# Fitting a minibinder to a strand edge and the greasy patches around it

An exposed β-strand poses a particular chemical problem: its backbone needs precisely aligned hydrogen-bond partners, while the surrounding side chains make demands of their own. At this site on glucosamine 6-phosphate N-acetyltransferase from Pentapetalae, those neighbors range from acidic groups to aromatic rings.

Target sequence: MRANFEDRFWELSALGDDHIISVVEDESSGKIIATGSIFIEKKFLRNCGKVGHIEDVVVDSNARGLKLGKKIIAFLTEHARLMGCYKVILDCSLENRAFYEKCGFKQKEIQMVKYFI

The 73-residue minibinder meets the site mainly with its second strand and second helix.

Starting binder: QDPLVRFEEDGRPFYLSQVPPGSERAIEAALRRRGLPVPANLRPPSEEARRIVLRQHREASELIERRGASPDD

Modelled complex:
Amino acid sequence: MRANFEDRFWELSALGDDHIISVVEDESSGKIIATGSIFIEKKFLRNCGKVGHIEDVVVDSNARGLKLGKKIIAFLTEHARLMGCYKVILDCSLENRAFYEKCGFKQKEIQMVKYFI
Amino acid sequence: QDPLVRFEEDGRPFYLSQVPPGSERAIEAALRRRGLPVPANLRPPSEEARRIVLRQHREASELIERRGASPDD
């Protein structure tokens, strides 16, 4: 279990700027209270274009009202722009749709999933 | 963009940062924020930088899990 975590850490680190995780740390407690990540997909389409994929955006329930989710989304979106992505996409629950619309996202596609476990 | 940003909300200070550090700038910033020595060679990351980033990943993962049940939709 722990060996798998550290092995995965090194795998992700090898991707460099193509996969980053952003965190918000409370200075007084030293705790991580918000997080989000982005993966850069490289394609042949759109003249060898790139797409940013935002994943795992979470804000601690005790940190509500501090606009931390918006700060994380802005940071990740800017990273994708600097990497040359022509779009950024994500999937979210219906409850979070309004939040992402305030961040400038529009509903476009429906996620389809097939679980193997 | 800046790999480490300090900001305040409601008079409370926070740090927004990139983890793992994707660049020498990100590694350097993480070490400086903690008052730790910045080695001349930042690639690959030092043992100390590795420990910092691993801890941040563990805490982020715990935060995701603490949100409740898996987001299986």

All structures and binding effects here are predicted by computation, and none is an experimental measurement. In each round, a script edits the best design so far, called the parent. Target residues are always identified as such, and all others belong to the binder.

## Round 1: Pro20Ser

Problem: Pro20, in the loop after the second strand, rests against target Phe9 and Ser13. What happens when it becomes serine?

Solution: The edit is predicted to stabilize the complex greatly and enters the parent. Ser20 touches target Ile20 and hydrogen-bonds to the backbone of target Ile21, while Pro21 takes over the old contacts. The loop probably benefits from adding a polar anchor while still covering the target's helix.

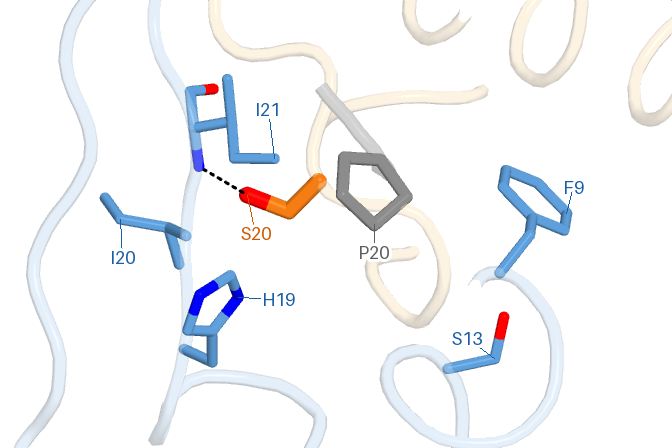
Pro20Ser, with the old side chain gray, the new one orange, and target residues including Phe9, Ile20 and Ile21 blue. The close-ups each come from a single predicted structure, whose polar contacts are dashed; the text goes by what most predictions agree on, which may be fewer bonds.

## Round 2: Arg6Gln + Arg12Ala + Glu59Arg

Problem: On the strands, Arg6 and Arg12 form salt bridges with target Glu27 and Asp26, respectively. In the second helix, Glu59 touches target Lys31 and hydrogen-bonds to the backbone of target Ile32. How does changing all three charges play out?

Solution: The set is computed to be strongly unfavorable and is dropped. The binder cannot be placed reliably. Lost salt bridges and a positive charge near target Lys31 are plausible causes.

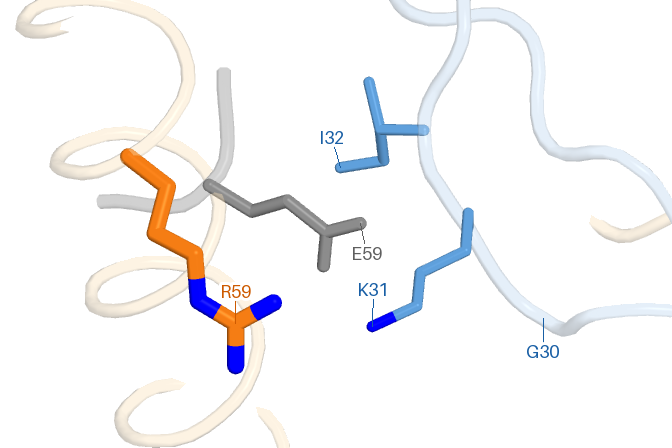
Glu59Arg laid onto the parent's pose, beside target Gly30, Lys31 and Ile32.

## Round 3: Ala26Gly + Ala30Asp + His57Gln

Problem: Both alanines sit in the first helix without lasting target contacts, while His57 in the second helix leans on target Phe5 and Phe9. Do glycine, aspartate and glutamine make a difference?

Solution: The combination is computed to be neutral, so the parent stays. Gln57 meets the same rings, and positions 26 and 30 remain uninvolved. New packing by Leu16 and Val19 may offset losses that include the Ser20 hydrogen bond.

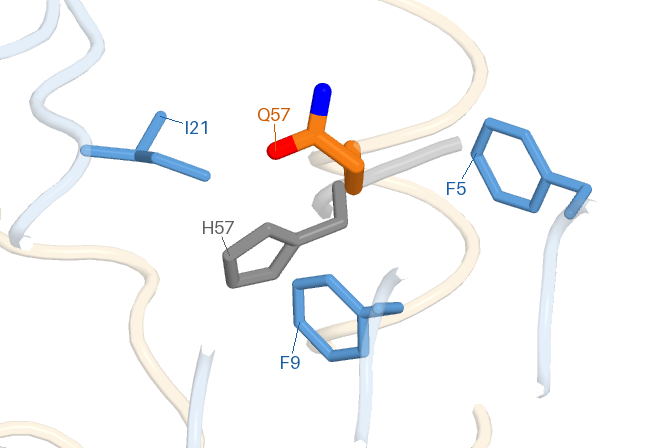
His57Gln near target Phe5, Phe9 and Ile21.

## Round 4: Ser20Pro + Glu65Arg

Problem: Ser20 bonds to the backbone of target Ile21, whereas Glu65 in the second helix has no regular partner. What follows from proline and arginine here?

Solution: The pair is predicted to destabilize the complex greatly and is discarded. Pro20 only grazes target Ser13 and His19, and Arg65 finds no partner. Given round 1, the likely cause is proline, which cannot donate a hydrogen bond.

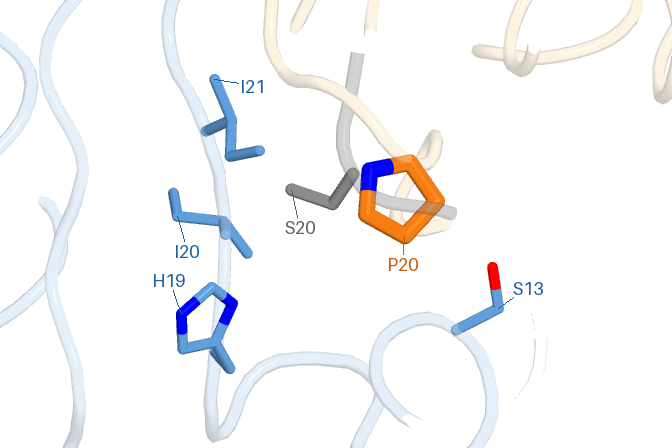
Ser20Pro with target Ser13, His19, Ile20 and Ile21.

## Round 5: Gln1Met

Problem: The N-terminal Gln1 lies against target Phe75 and Glu78, hydrogen-bonding to the former's backbone. How does nonpolar methionine compare?

Solution: It is computed to be strongly unfavorable, and glutamine stays. Met1 keeps both neighbors and reaches target His79 and Leu82, but loses the hydrogen bond. That bond appears to be worth more than the wider packing.

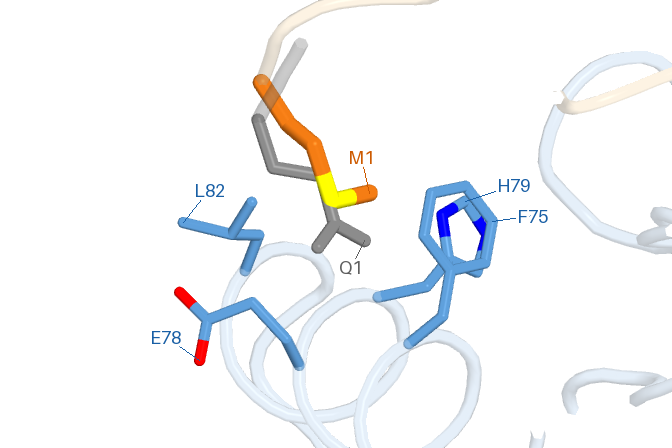
Gln1Met against target Phe75, Glu78, His79 and Leu82.

## Round 6: Phe14Ile

Problem: Phe14, on the second strand, covers target Val24, Glu25, Asp26 and Ile33. What does isoleucine, a good strand former, do in its place?

Solution: The swap is predicted to destabilize the complex severely and is not kept. Ile14 retains only target Asp26 and Ile33, and Phe7 loses touch with target Val24. A smaller, branched side chain probably cannot span the surface that the ring covers.

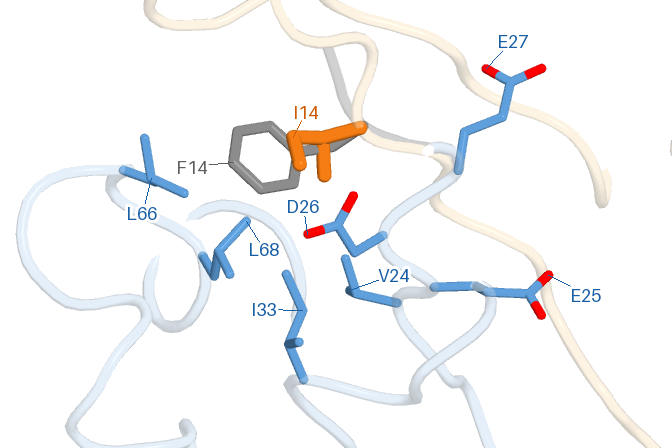
Phe14Ile among target residues including Val24, Asp26 and Ile33.

## Round 7: His57Leu + Arg67Glu

Problem: His57 touches target Phe5 and Phe9. Farther along the helix, Arg67 contacts target Val58 and bonds to the backbone of target Val57. What comes of pairing a leucine with a charge reversal?

Solution: Together they are computed to be favorable, and both join the parent. Leu57 adds target Ile21 to its aromatic neighbors. Glu67 forms a salt bridge with target Arg64 and bonds to the backbone of target Ser61, despite lying near the negative target Asp60. Better nonpolar packing, the new polar contacts or both could be responsible.

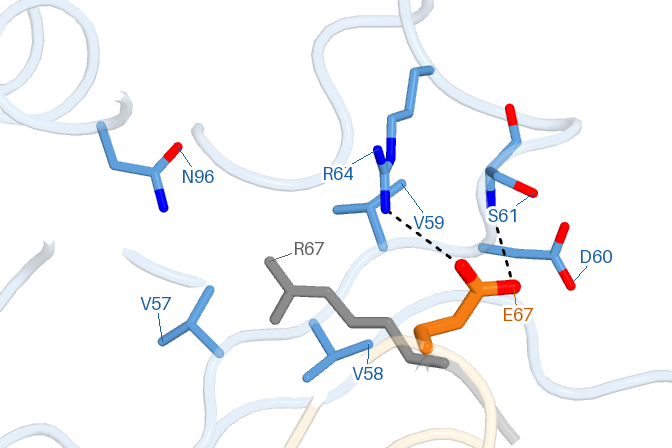
Arg67Glu with target residues including Val58, Asp60, Ser61 and Arg64.

## Round 8: Ser17Ala

Problem: Ser17, on the second strand, uses its backbone to hydrogen-bond with target Ser22 and Val23. Does removing its hydroxyl matter?

Solution: Predicted stability is about the same, and the parent stands. Ala17 keeps the bond to target Val23 but not the other, while the C-terminal tail gains backbone bonds. Strand pairing seems not to need this hydroxyl.

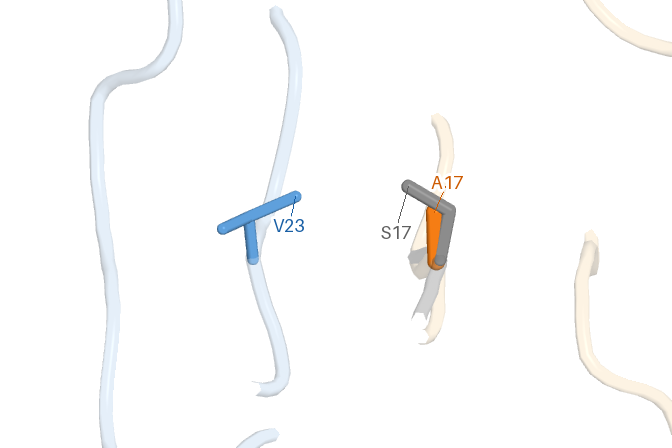
Ser17Ala beside target Val23.

## Round 9: Pro21Gln + Val53Trp

Problem: Loop residue Pro21 sits on target Phe9, Leu12 and Ser13, and Val53 in the second helix meets the same phenylalanine. How do larger side chains fare?

Solution: They are computed to be highly unfavorable and are left behind. Gln21 touches target Trp10 and Ser13, while Trp53 still reaches only target Phe9. Losing proline's compact fit, crowding by tryptophan or both may be to blame.

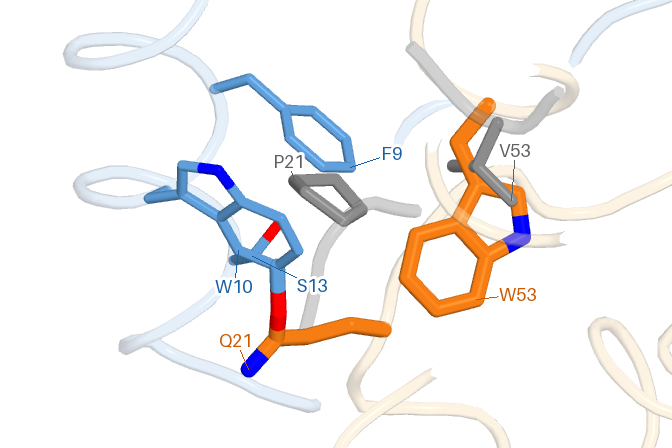
Pro21Gln + Val53Trp near target Phe9, Trp10 and Ser13, with the parent laid onto the new pose.

## Round 10: Leu16Met + Arg50Met

Problem: Strand residue Leu16 touches target Phe75, and helical Arg50 lies on target Phe9 and Trp10. What do two flexible methionines change?

Solution: The result is computed to be neutral, and neither is adopted. Met16 additionally reaches target Val24, Lys71 and Ile72, and Met50 adds target Glu6. The contacts alone do not explain why this brings no gain.

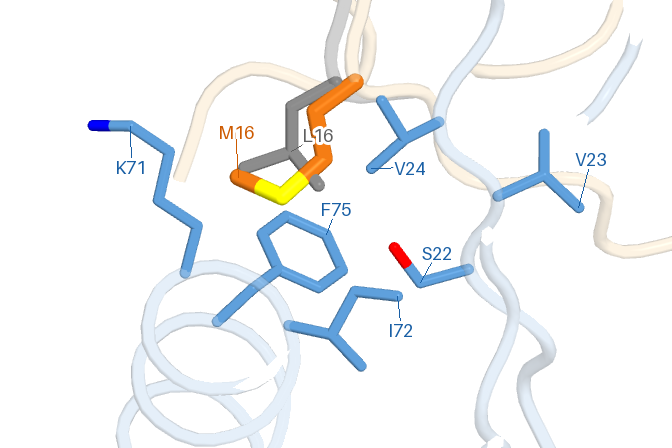
Leu16Met with target residues including Val24, Lys71, Ile72 and Phe75.

## Round 11: Tyr15Trp

Problem: Tyr15 pairs its strand backbone with target Glu25, and both touches and hydrogen-bonds to target Glu27. Does a larger ring alter anything?

Solution: The complex is predicted to be about equally stable, so tyrosine stays in the parent. Trp15 reproduces the same interactions, which probably explains the tie.

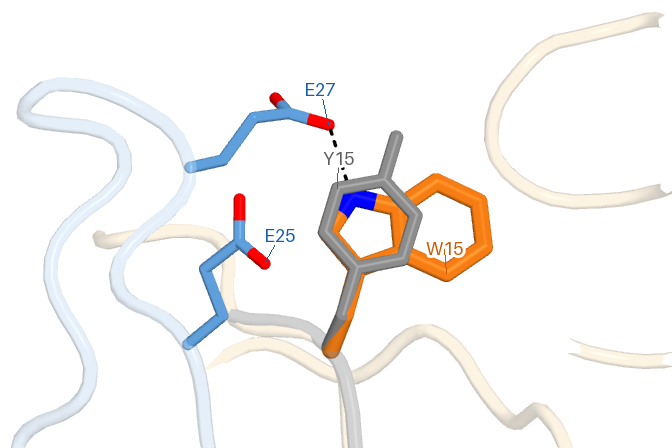
Tyr15Trp beside target Glu25 and Glu27.

## Round 12: Arg6Tyr + Arg50His + Glu67Tyr

Problem: Arg6 pairs with target Glu27, Arg50 covers target Phe9 and Trp10, and Glu67 pairs with target Arg64. What if rings replace all three?

Solution: The trio is computed to be neutral and is not carried forward. Tyr6 disengages, His50 keeps both aromatic neighbors, and Tyr67 hydrogen-bonds to target Asp60 and Ser61. The salt bridges at 6 and 67 look replaceable, although gains could be masking losses.

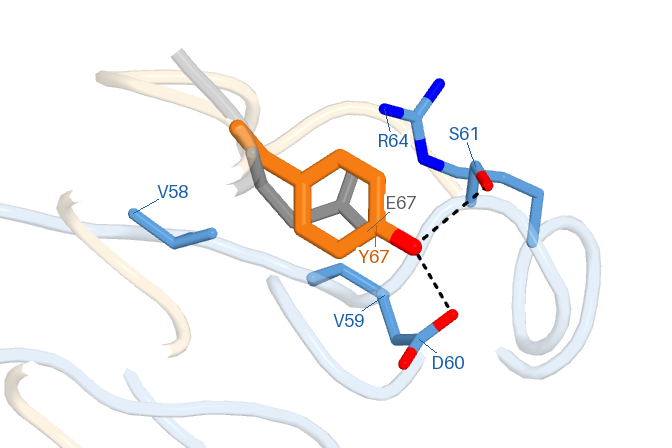
Glu67Tyr near target residues including Asp60, Ser61 and Arg64.

## Round 13: Tyr15Trp + Ser17Ala + Asp72Val

Problem: Tyr15 and Ser17 pair with target Glu25 and Val23, and the backbone of tail residue Asp72 bonds to target Tyr115. What happens when the two earlier strand edits return alongside a valine in the tail?

Solution: This combination is predicted to stabilize the complex and becomes the parent. Strand pairing persists, while Val72 nestles against target Val57, Asn96 and Phe99. Pro71 and Asp73 gain contacts too. Since each strand edit is neutral alone, nonpolar anchoring of the tail is a plausible explanation, but Asp72Val is not tested separately and the edits may act jointly.

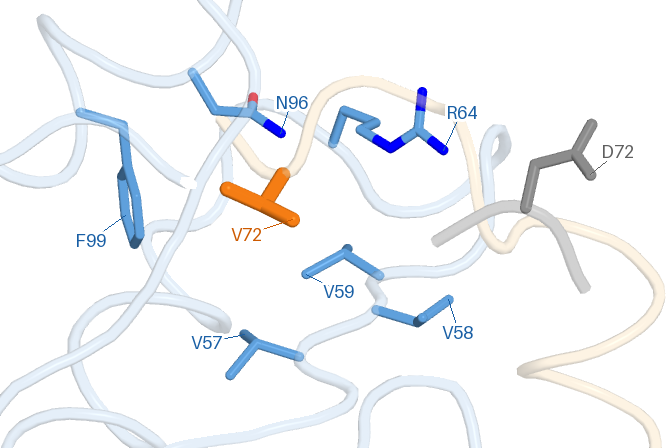
Asp72Val near target Val57, Asn96 and Phe99, with the parent laid onto the new pose.

## Round 14: Ser20Met + Arg33Lys + Glu59Met

Problem: Ser20 and Glu59 bond to the backbones of target Ile21 and Ile32, respectively, and Arg33 in the first helix pairs with target Glu25. How do two methionines and a lysine compare?

Solution: They are computed to be strongly unfavorable, leaving the parent in place. Lys33 preserves its salt bridge. Met20 makes a backbone bond to target Ile21 and takes Pro21's place on target Phe9 and Leu12, while Met59 packs without hydrogen bonding. The rearranged loop and the lost side-chain bonds may both contribute.

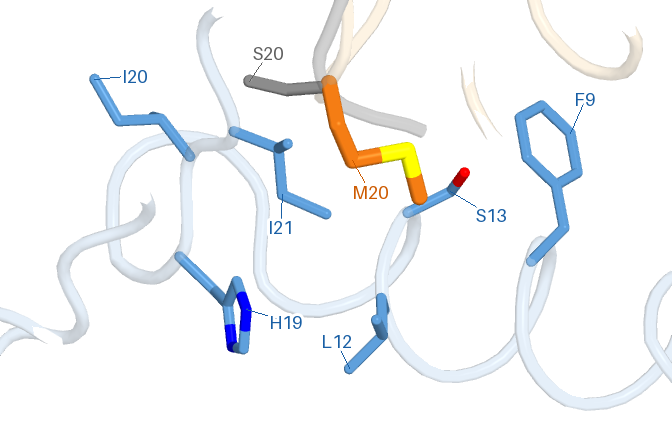
Ser20Met among target residues including Phe9, Leu12 and Ile21.

## Round 15: Asp2Lys + Arg12Ser

Problem: Near the N-terminus, Asp2 just brushes target Phe75, while Arg12 pairs with target Asp26. What is the effect of lysine and serine?

Solution: The pair is predicted to destabilize the complex greatly and is rejected. No dependable binding arrangement emerges. As in round 2, Arg12 is removed, which suggests that its salt bridge matters, though neither round isolates it.

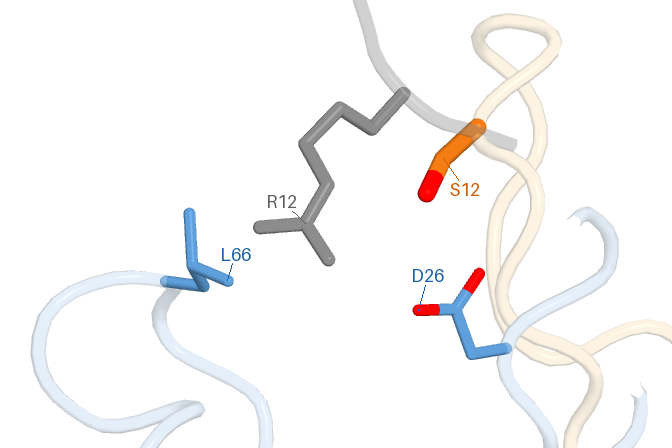
Arg12Ser laid onto the parent's pose, near target Asp26 and Leu66.

## Round 16: Leu16Trp + Leu63Tyr

Problem: Leu16 meets target Phe75, and helical Leu63 sits among target Ile32, Ile33, Ala34, Val58 and Asp60. How do aromatic rings suit these positions?

Solution: The change is computed to be highly unfavorable, so both leucines stay. The binder's placement is too uncertain to assign contacts. One or both rings may be too bulky for the available space.

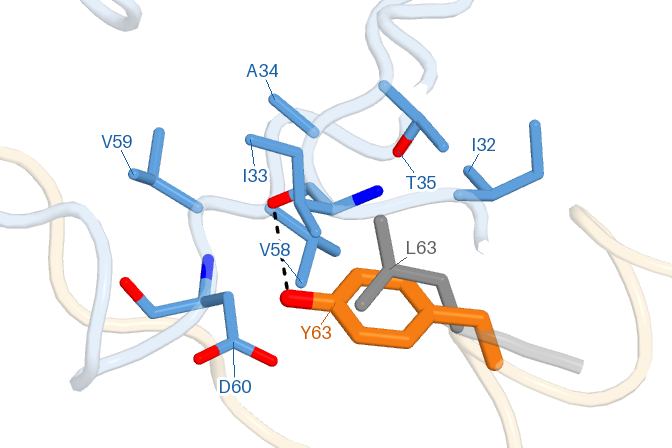
Leu63Tyr laid onto the parent's pose, among target residues including Ile32, Ala34 and Val58.

## Round 17: Asp2Pro + Gln18Arg + Arg58Lys

Problem: Asp2 skims target Phe75, and strand residue Gln18 touches target Ile20 and Phe75. Helical Arg58 rests on target Phe5 and pairs with target Glu6. What do proline, arginine and lysine bring?

Solution: They are predicted to destabilize the complex sharply and are set aside. Pro2 remains peripheral and Arg18 gains a salt bridge to target Asp17. Lys58 loses its bridge to target Glu6, which Arg50 picks up. The Ser20 hydrogen bond also disappears, but round 3 tolerates that loss, so the cause remains unclear.

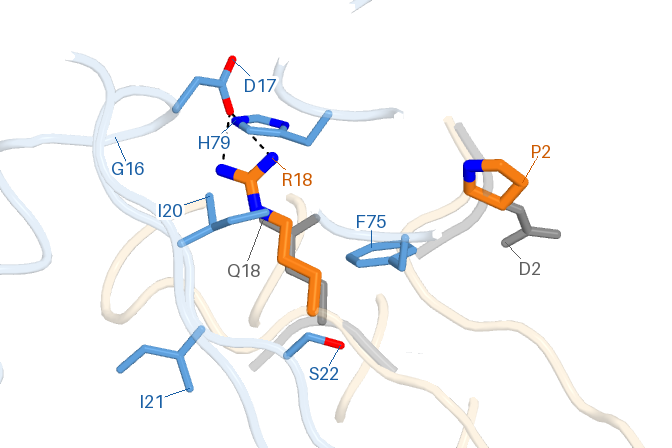
Gln18Arg + Asp2Pro with target residues including Asp17, Ile20 and Phe75.

## What this target wants from a binder

The best design comes from round 13 and carries Tyr15Trp + Ser17Ala + Pro20Ser + His57Leu + Arg67Glu + Asp72Val. It is computed to be far more favorable than the start.

Final binder: QDPLVRFEEDGRPFWLAQVSPGSERAIEAALRRRGLPVPANLRPPSEEARRIVLRQLREASELIEREGASPVD

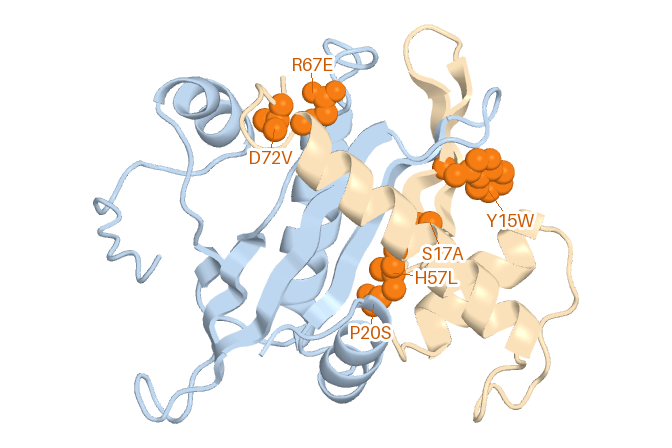
The final complex, with the target pale blue, the binder pale orange and side chains that differ from the start as orange spheres.

The predictions favor a binder whose backbone at positions 13, 15, 17 and 19 pairs with the target's edge from Ile21 to Glu27. Tyrosine or tryptophan serves at 15, and serine or alanine at 17. Single edits give the clearest preferences: a broad aromatic ring at 14, and side chains that hydrogen-bond to the target's backbone at 1 (glutamine) and 20 (serine).

Evidence from combined edits is less direct. It favors proline at 21 and leucine at 57 around target Phe9, leucine at 63 near target Val58, and valine at 72 against target Phe99. It also supports arginine at 12 opposite target Asp26, glutamate at 59, and a hydrogen-bonding glutamate or tyrosine at 67.

The same predictions argue against proline at 20, isoleucine at 14, enlarging 16 and 63 together, and trading polar anchors for methionine. On this surface, touching more of the target does not by itself improve predicted binding.